# Nanobody design against a Kocuria DUF6578 domain-containing protein

Target sequence: MEIFPGRRGRAHLSSWEQECCGSALRADETALVTLQSAPTMDEDLSGAPVDWLLVLHEDDGPGMPPAHRALVRVERVQEVRLLWQQVSADGVAWAVVPGSARLDDSGAMPGREELAGQEGGVDGWIVDLVILEDLGPQRW

Starting nanobody, numbered sequentially along the chain: QLQLVESGGGLVQAGGSMRLSCAASRNITTDILGWHRQAPGKQRELVAKIKLGATLYADSVKGRFTISRDNTKNTVYLQMNSLKVEDTAVYYCAAFDPDTRILYWGQGTQVTVSS

Folding the sequences together gives this model.
Amino acid sequence: MEIFPGRRGRAHLSSWEQECCGSALRADETALVTLQSAPTMDEDLSGAPVDWLLVLHEDDGPGMPPAHRALVRVERVQEVRLLWQQVSADGVAWAVVPGSARLDDSGAMPGREELAGQEGGVDGWIVDLVILEDLGPQRW
Amino acid sequence: QLQLVESGGGLVQAGGSMRLSCAASRNITTDILGWHRQAPGKQRELVAKIKLGATLYADSVKGRFTISRDNTKNTVYLQMNSLKVEDTAVYYCAAFDPDTRILYWGQGTQVTVSS
């Protein structure tokens, strides 16, 4: 995982994780975050190429890379919205429409209490950030 | 492909309890799992989600409903306590497969809460 002062990049966070457990995050703010290397990320889901995943809890699945704590400056926050299409005749399976992701600048990602009970249609978030300091491996 | 089969629905008196089950046709340990519900004339709404050990609940059910899972049985549960007439709905199990990025739904189970 390439985390070093001055490194600029993008991180993705799903709406589920922010709704579950997330604190508010705003553009132009310094924040402590936990980052994992994004393996080959399907841009149809993230809406953009990303370098990292923002992670809020342990055990995000088998084979996930180690997570690192970092102090960062947040430069931009975007909402990700996807279109979904039926892919089974009986209507029980749905996939993201390829190329449908829409990114909209929001300037902020609301914390979980502000998101509770909202029907916003946001599927995820993209955060542009600059690494200020690598704080080492996240211990859970 | 993933099949999801809900069970445990039925008629219950207000103030009562009920447990829903959702059996999956494959291992779902890494899936994002959830329960949604749809009352007559209303849109389907989120009730609860679980990924590994992390849970999320709609405000209307916090403190009354509990989502859980049994990985050895490939099953997700919804324990519903202190039921209200407003909880009457068809309840649907959902699973998001992070590898294929396909969202799967069950066919639903009816829950009816009578006064």

All structures and outcomes were predicted by computation, and none was measured in an experiment.

1. R101G+I102L ranked far worse than the starting nanobody, which remained the parent, the design receiving the next swaps. In CDR3, Arg101 had formed a salt bridge with target Asp42 and touched target Leu45, while Ile102 lay against target Ala93. The candidate could not be placed reliably on the target. Glycine may have loosened the loop, but either swap could have been responsible.

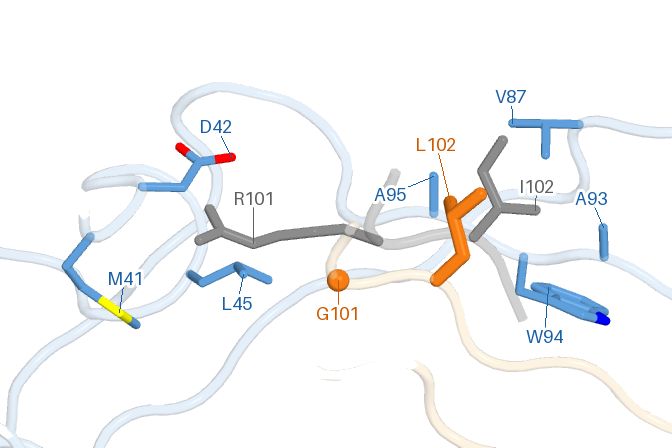
R101G+I102L near target Asp42, Leu45 and Ala93, with old side chains gray, new ones orange and target residues blue. Dashes in these pictures mark polar contacts in a single prediction; the description keeps to bonds found in a majority of the models.

2. T29R+K51Y lowered predicted affinity and was discarded. CDR1 position 29 made no stable contact before or after. In CDR2, Lys51 had rested against target Trp16, whereas tyrosine found no lasting partner. The binder shifted and lost other packing against target Trp16, Asp59 and Val92.

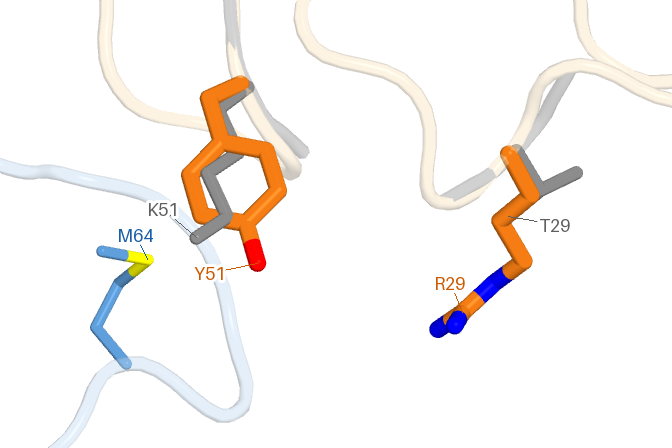
T29R+K51Y with target Met64, the old binder overlaid on the new pose.

3. R101I+L103I ranked worse and was not kept. Ile101 still touched target Leu45 but no longer Asp42, and Ile103 preserved the packing against target Trp84 and the backbone hydrogen bond to target Trp94. Binder Ala54, Phe96 and Trp105 lost contacts, suggesting that β-branched side chains in CDR3 disturbed the wider fit.

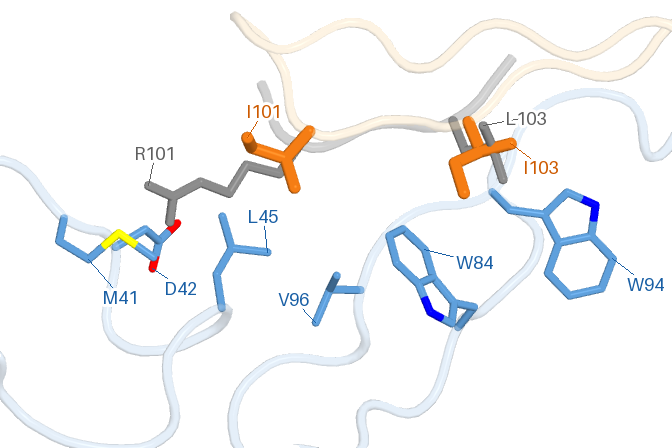
R101I+L103I among target Asp42, Leu45, Trp84 and Trp94.

4. R101H ranked better and became the parent. Histidine stayed against target Leu45 but gave up the salt bridge to target Asp42, and binder Leu52 left target Asp59. A compact ring may suit this site, although the contacts alone did not explain the gain.

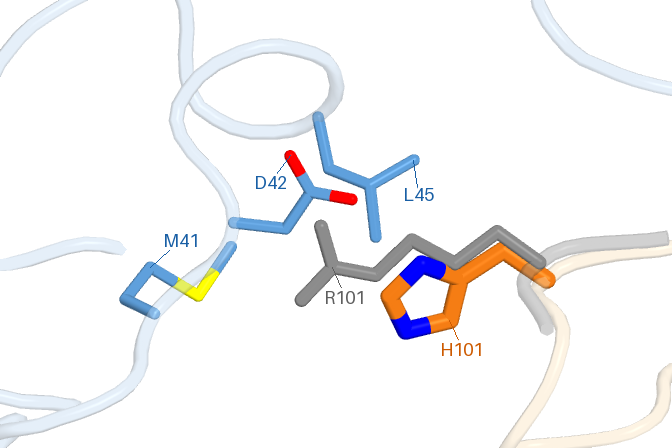
R101H beside target Met41, Asp42 and Leu45.

5. A54M+Y104V was predicted to be damaging and was dropped. CDR2 residue 54 moved from target Trp16 to His57, while CDR3 residue 104 stayed on target Ala93. In the shifted pose, binder His101 reached target Val96, but binder Lys49 lost its salt bridge to target Glu19 and binder Ile102 left target Ala93. These losses may have outweighed the new contacts.

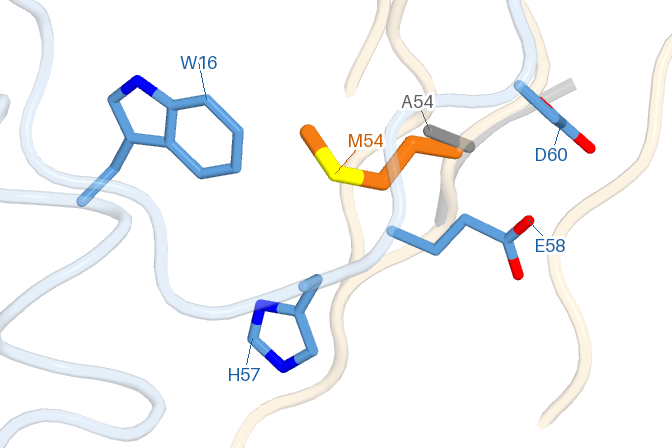
A54M near target Trp16 and His57, the old binder overlaid on the new pose.

6. K49R+H101Y ranked worse, leaving the parent unchanged. Arg49 in CDR2 reproduced lysine's contacts with target Trp16 and Glu19, and Tyr101 still met target Leu45. CDR2 gained contacts with target Arg112 and Ala116, but binder Lys51 and Phe96 separated from target Trp16 and Trp84, respectively. Packing on these tryptophans may have mattered more.

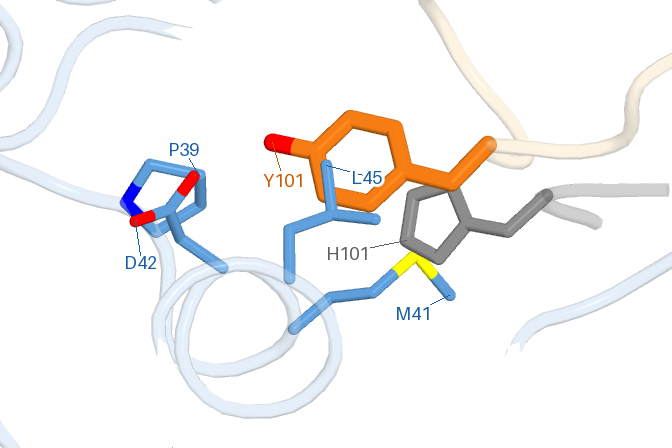
H101Y beside target Met41, Asp42 and Leu45.

7. A54D gave much lower predicted affinity and was rejected. Alanine's packing against target Trp16 gave way to a hydrogen bond with target His57. The pose changed, again pulling binder Lys51 and Phe96 off the tryptophans. A carboxylate was probably unfavorable near the target's acidic stretch of Glu58, Asp59 and Asp60.

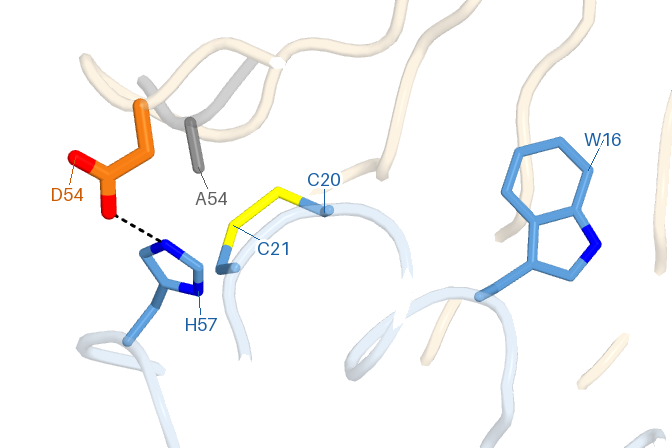
A54D near target Trp16, Cys20 and His57.

8. Y104I ranked worse and was set aside. Isoleucine touched target Ala93 as tyrosine had, but the binder moved and its Ile102 lost that same partner. This echoed the candidate carrying Val104 and suggested that the aromatic ring seated CDR3 better than a branched aliphatic group.

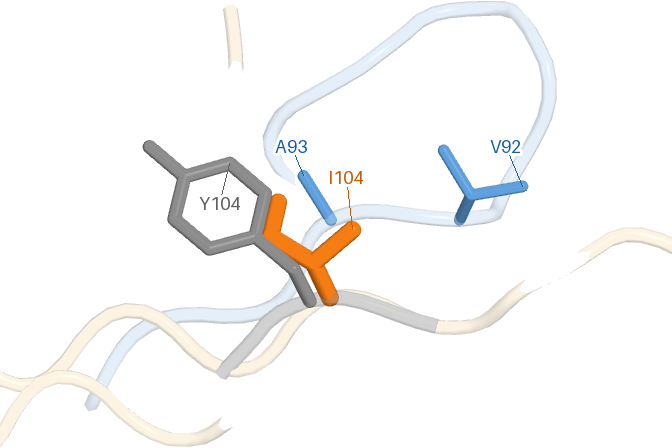
Y104I beside target Val92 and Ala93.

9. K51Y+H101R was predicted to be strongly damaging and was discarded. In this parent, Lys51 touched target Trp16 and His57 and paired with target Glu17, while tyrosine kept only the Trp16 contact. Arg101 recovered its salt bridge to target Asp42 but reversed the favorable swap of candidate 4, so both changes probably contributed.

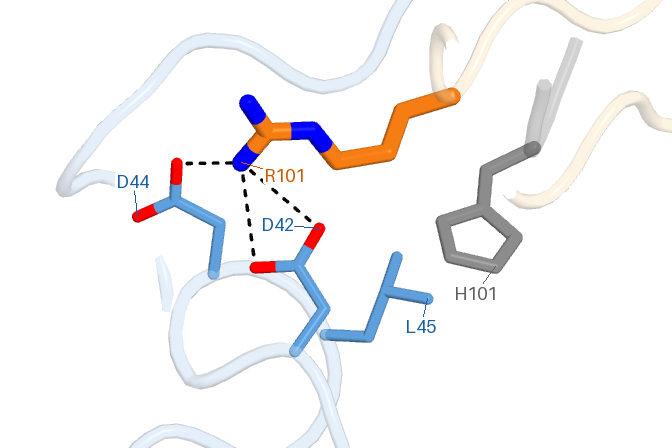
H101R beside target Asp42, Asp44 and Leu45.

10. With K51N, predicted affinity was lower, and lysine was retained. Asparagine still touched target Trp16 but lost target His57 and the salt bridge to target Glu17. This lone swap suggested that lysine's reach and positive charge were useful here.

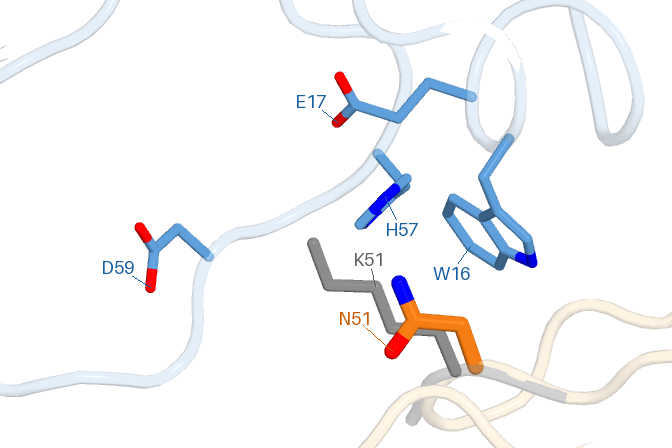
K51N among target Trp16, Glu17 and His57.

11. I32L+Y104K ranked far worse and went no further. Ile32 in CDR1 had contacted target Trp16, and Tyr104 target Ala93, but no dependable complex was predicted after the swaps. Lysine may have suited the nonpolar alanine poorly, though its effect could not be separated from the altered shape at position 32.

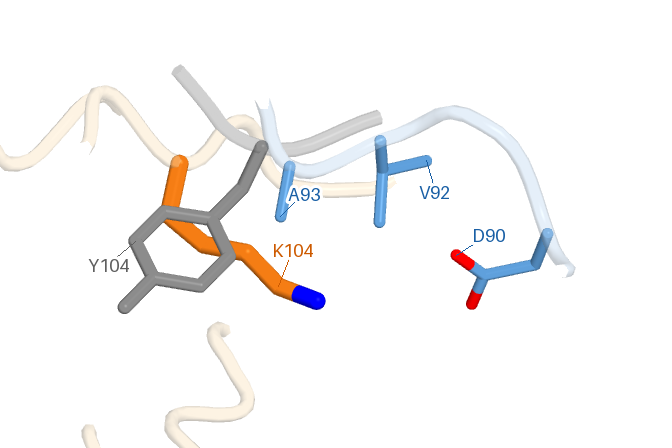
Y104K near target Asp90, Val92 and Ala93.

12. K49Y+L56P was predicted to be advantageous, and both swaps were carried forward. Tyr49 lay across target Trp16, Glu17 and Cys20, giving up lysine's salt bridge to target Glu19. CDR2 residue 56 moved from target Glu19 to His57. As the binder repositioned, framework His36 and Leu46 met target Trp16 and framework Gln43 met target Glu119, while binder Lys51 left target Trp16 and binder Ile102 left target Ala93. Fuller burial of Trp16 plausibly explained the pair's benefit.

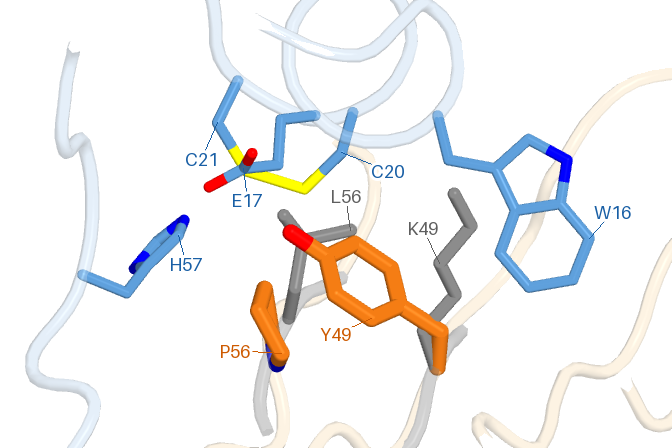
K49Y+L56P among target Trp16, Glu17, Cys20 and His57, the old binder overlaid on the new pose.

13. G53T+Y57L raised predicted affinity, making this candidate the parent. Gly53 in CDR2 had only grazed target Asp60, whereas threonine packed against it and formed a hydrogen bond. Binder Leu52 also regained target Asp59. Residue 57 stayed at the fringe of target Cys20 and Cys21. The contacts pointed to Thr53, whose hydroxyl can complement a carboxylate, but neither swap was tried alone.

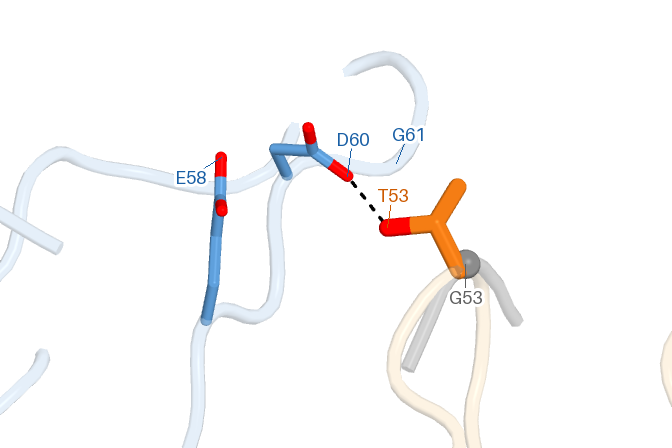
G53T beside target Glu58, Asp60 and Gly61.

14. A54L+A94M ranked worse and was not adopted. Leu54 gained packing against target His57 and Asp59, but Met94 in CDR3 lost alanine's contact with target Trp16. Binder His36 also left that tryptophan, binder Leu52 left target Asp59, and the hydrogen bond from Thr53 to target Asp60 broke. The added bulk may have displaced neighbors that already fitted.

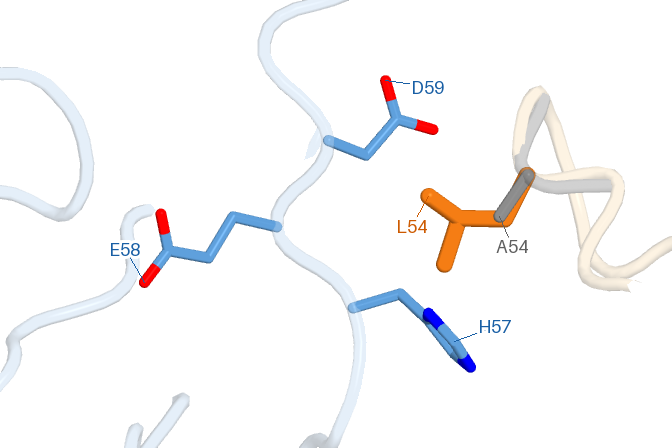
A54L beside target His57, Glu58 and Asp59.

15. After G34W+Y49R, predicted affinity was far lower, so the parent stood. Arg49 traded tyrosine's packing for a salt bridge to target Glu17 and a hydrogen bond to target His57, while binder Lys51 lost its own bridge to Glu17. Binder Trp34 and Phe96 now pressed on target Trp16, but framework His36 and Leu46 no longer did. Crowding around the tryptophan and competition for the glutamate were both plausible causes.

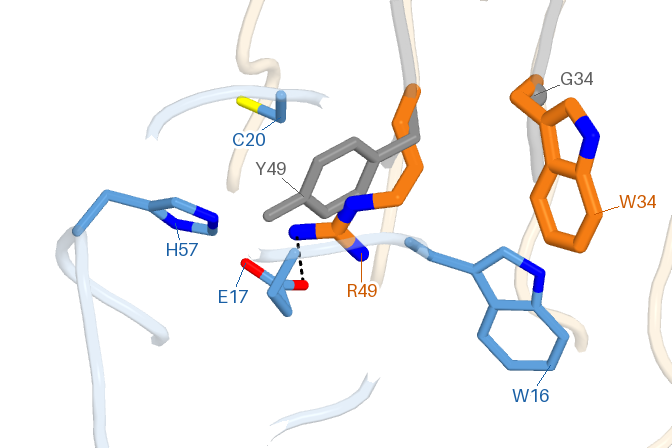
G34W+Y49R among target Trp16, Glu17, Cys20 and His57.

16. I32D+L103F ranked much worse and was rejected. Asp32 only brushed target Trp16, where isoleucine had packed, and binder Thr53 lost packing against target Asp60. Phe103 preserved leucine's contacts with target Trp16, Trp84 and Trp94. A charge replacing a hydrophobic neighbor of Trp16 was the likelier cause, though it was not isolated.

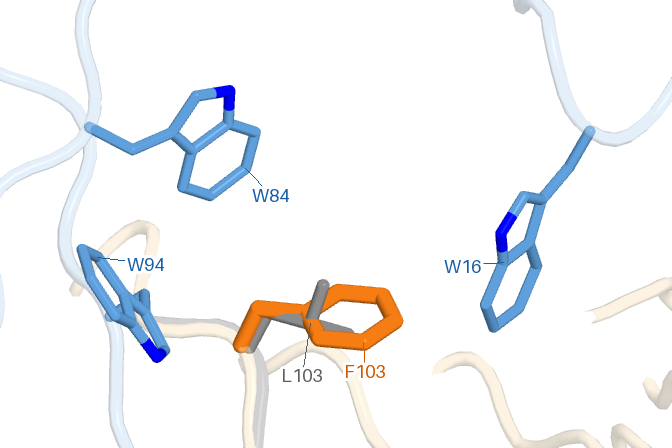
L103F among target Trp16, Trp84 and Trp94.

17. P56G+L57Y was predicted to be damaging and was not kept. Proline had rested against target His57, which glycine scarcely reached, and residue 57 remained peripheral. Binder Ala54 gained target Asp59, but binder Thr53 lost packing against target Asp60. Proline may have supplied both contact surface and rigidity, although the restored tyrosine could also have contributed.

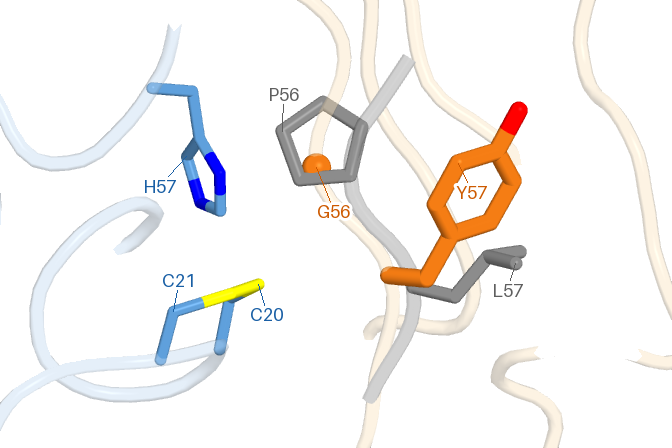
P56G+L57Y near target Cys20, Cys21 and His57.

Candidate 13 was the best design overall. It carried K49Y+G53T+L56P+Y57L+R101H, ranked far better than the starting nanobody and had a confidently predicted interface.

Final sequence: QLQLVESGGGLVQAGGSMRLSCAASRNITTDILGWHRQAPGKQRELVAYIKLTATPLADSVKGRFTISRDNTKNTVYLQMNSLKVEDTAVYYCAAFDPDTHILYWGQGTQVTVSS

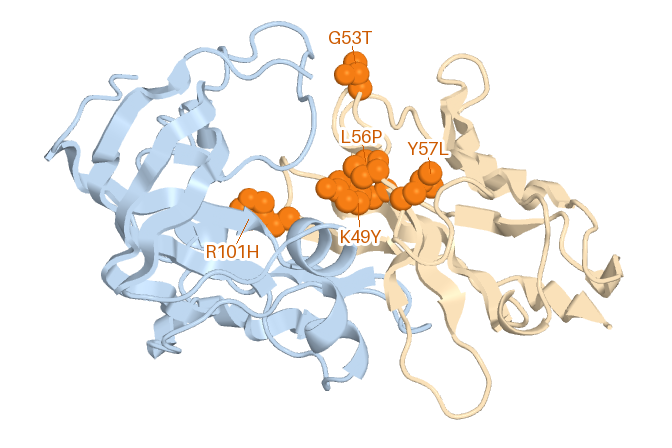
The final complex, with the target pale blue, the binder pale orange and side chains that differ from the start as orange spheres.

The predictions favored a binder that enclosed target Trp16 with mostly nonpolar and aromatic side chains: Ile32, His36, Leu46, Tyr49, Ala94 and Leu103. Around this core, they favored a positive Lys51 for target Glu17, a hydrogen-bonding Thr53 for target Asp60 and a rigid Pro56 against target His57.

Along CDR3 and the following framework, binder His101, Leu103 and Trp105 made backbone hydrogen bonds to the target strand at Val96, Trp94 and Val92, while binder Phe96 covered target Leu45 and Trp84. Histidine was preferred at 101, where it also hydrogen-bonded to target Asp42 in the final model, and aromatic tyrosine was preferred at 104.

Single swaps argued against an acid at binder position 54, a short neutral residue at 51 and a branched aliphatic residue at 104. Paired swaps argued less directly against an acid at 32, bulk at 34, 54 or 94, and glycine at 56 or 101. Overall, the predictions favored preserving the packing around target Trp16 and Trp84 over adding polar contacts at its expense.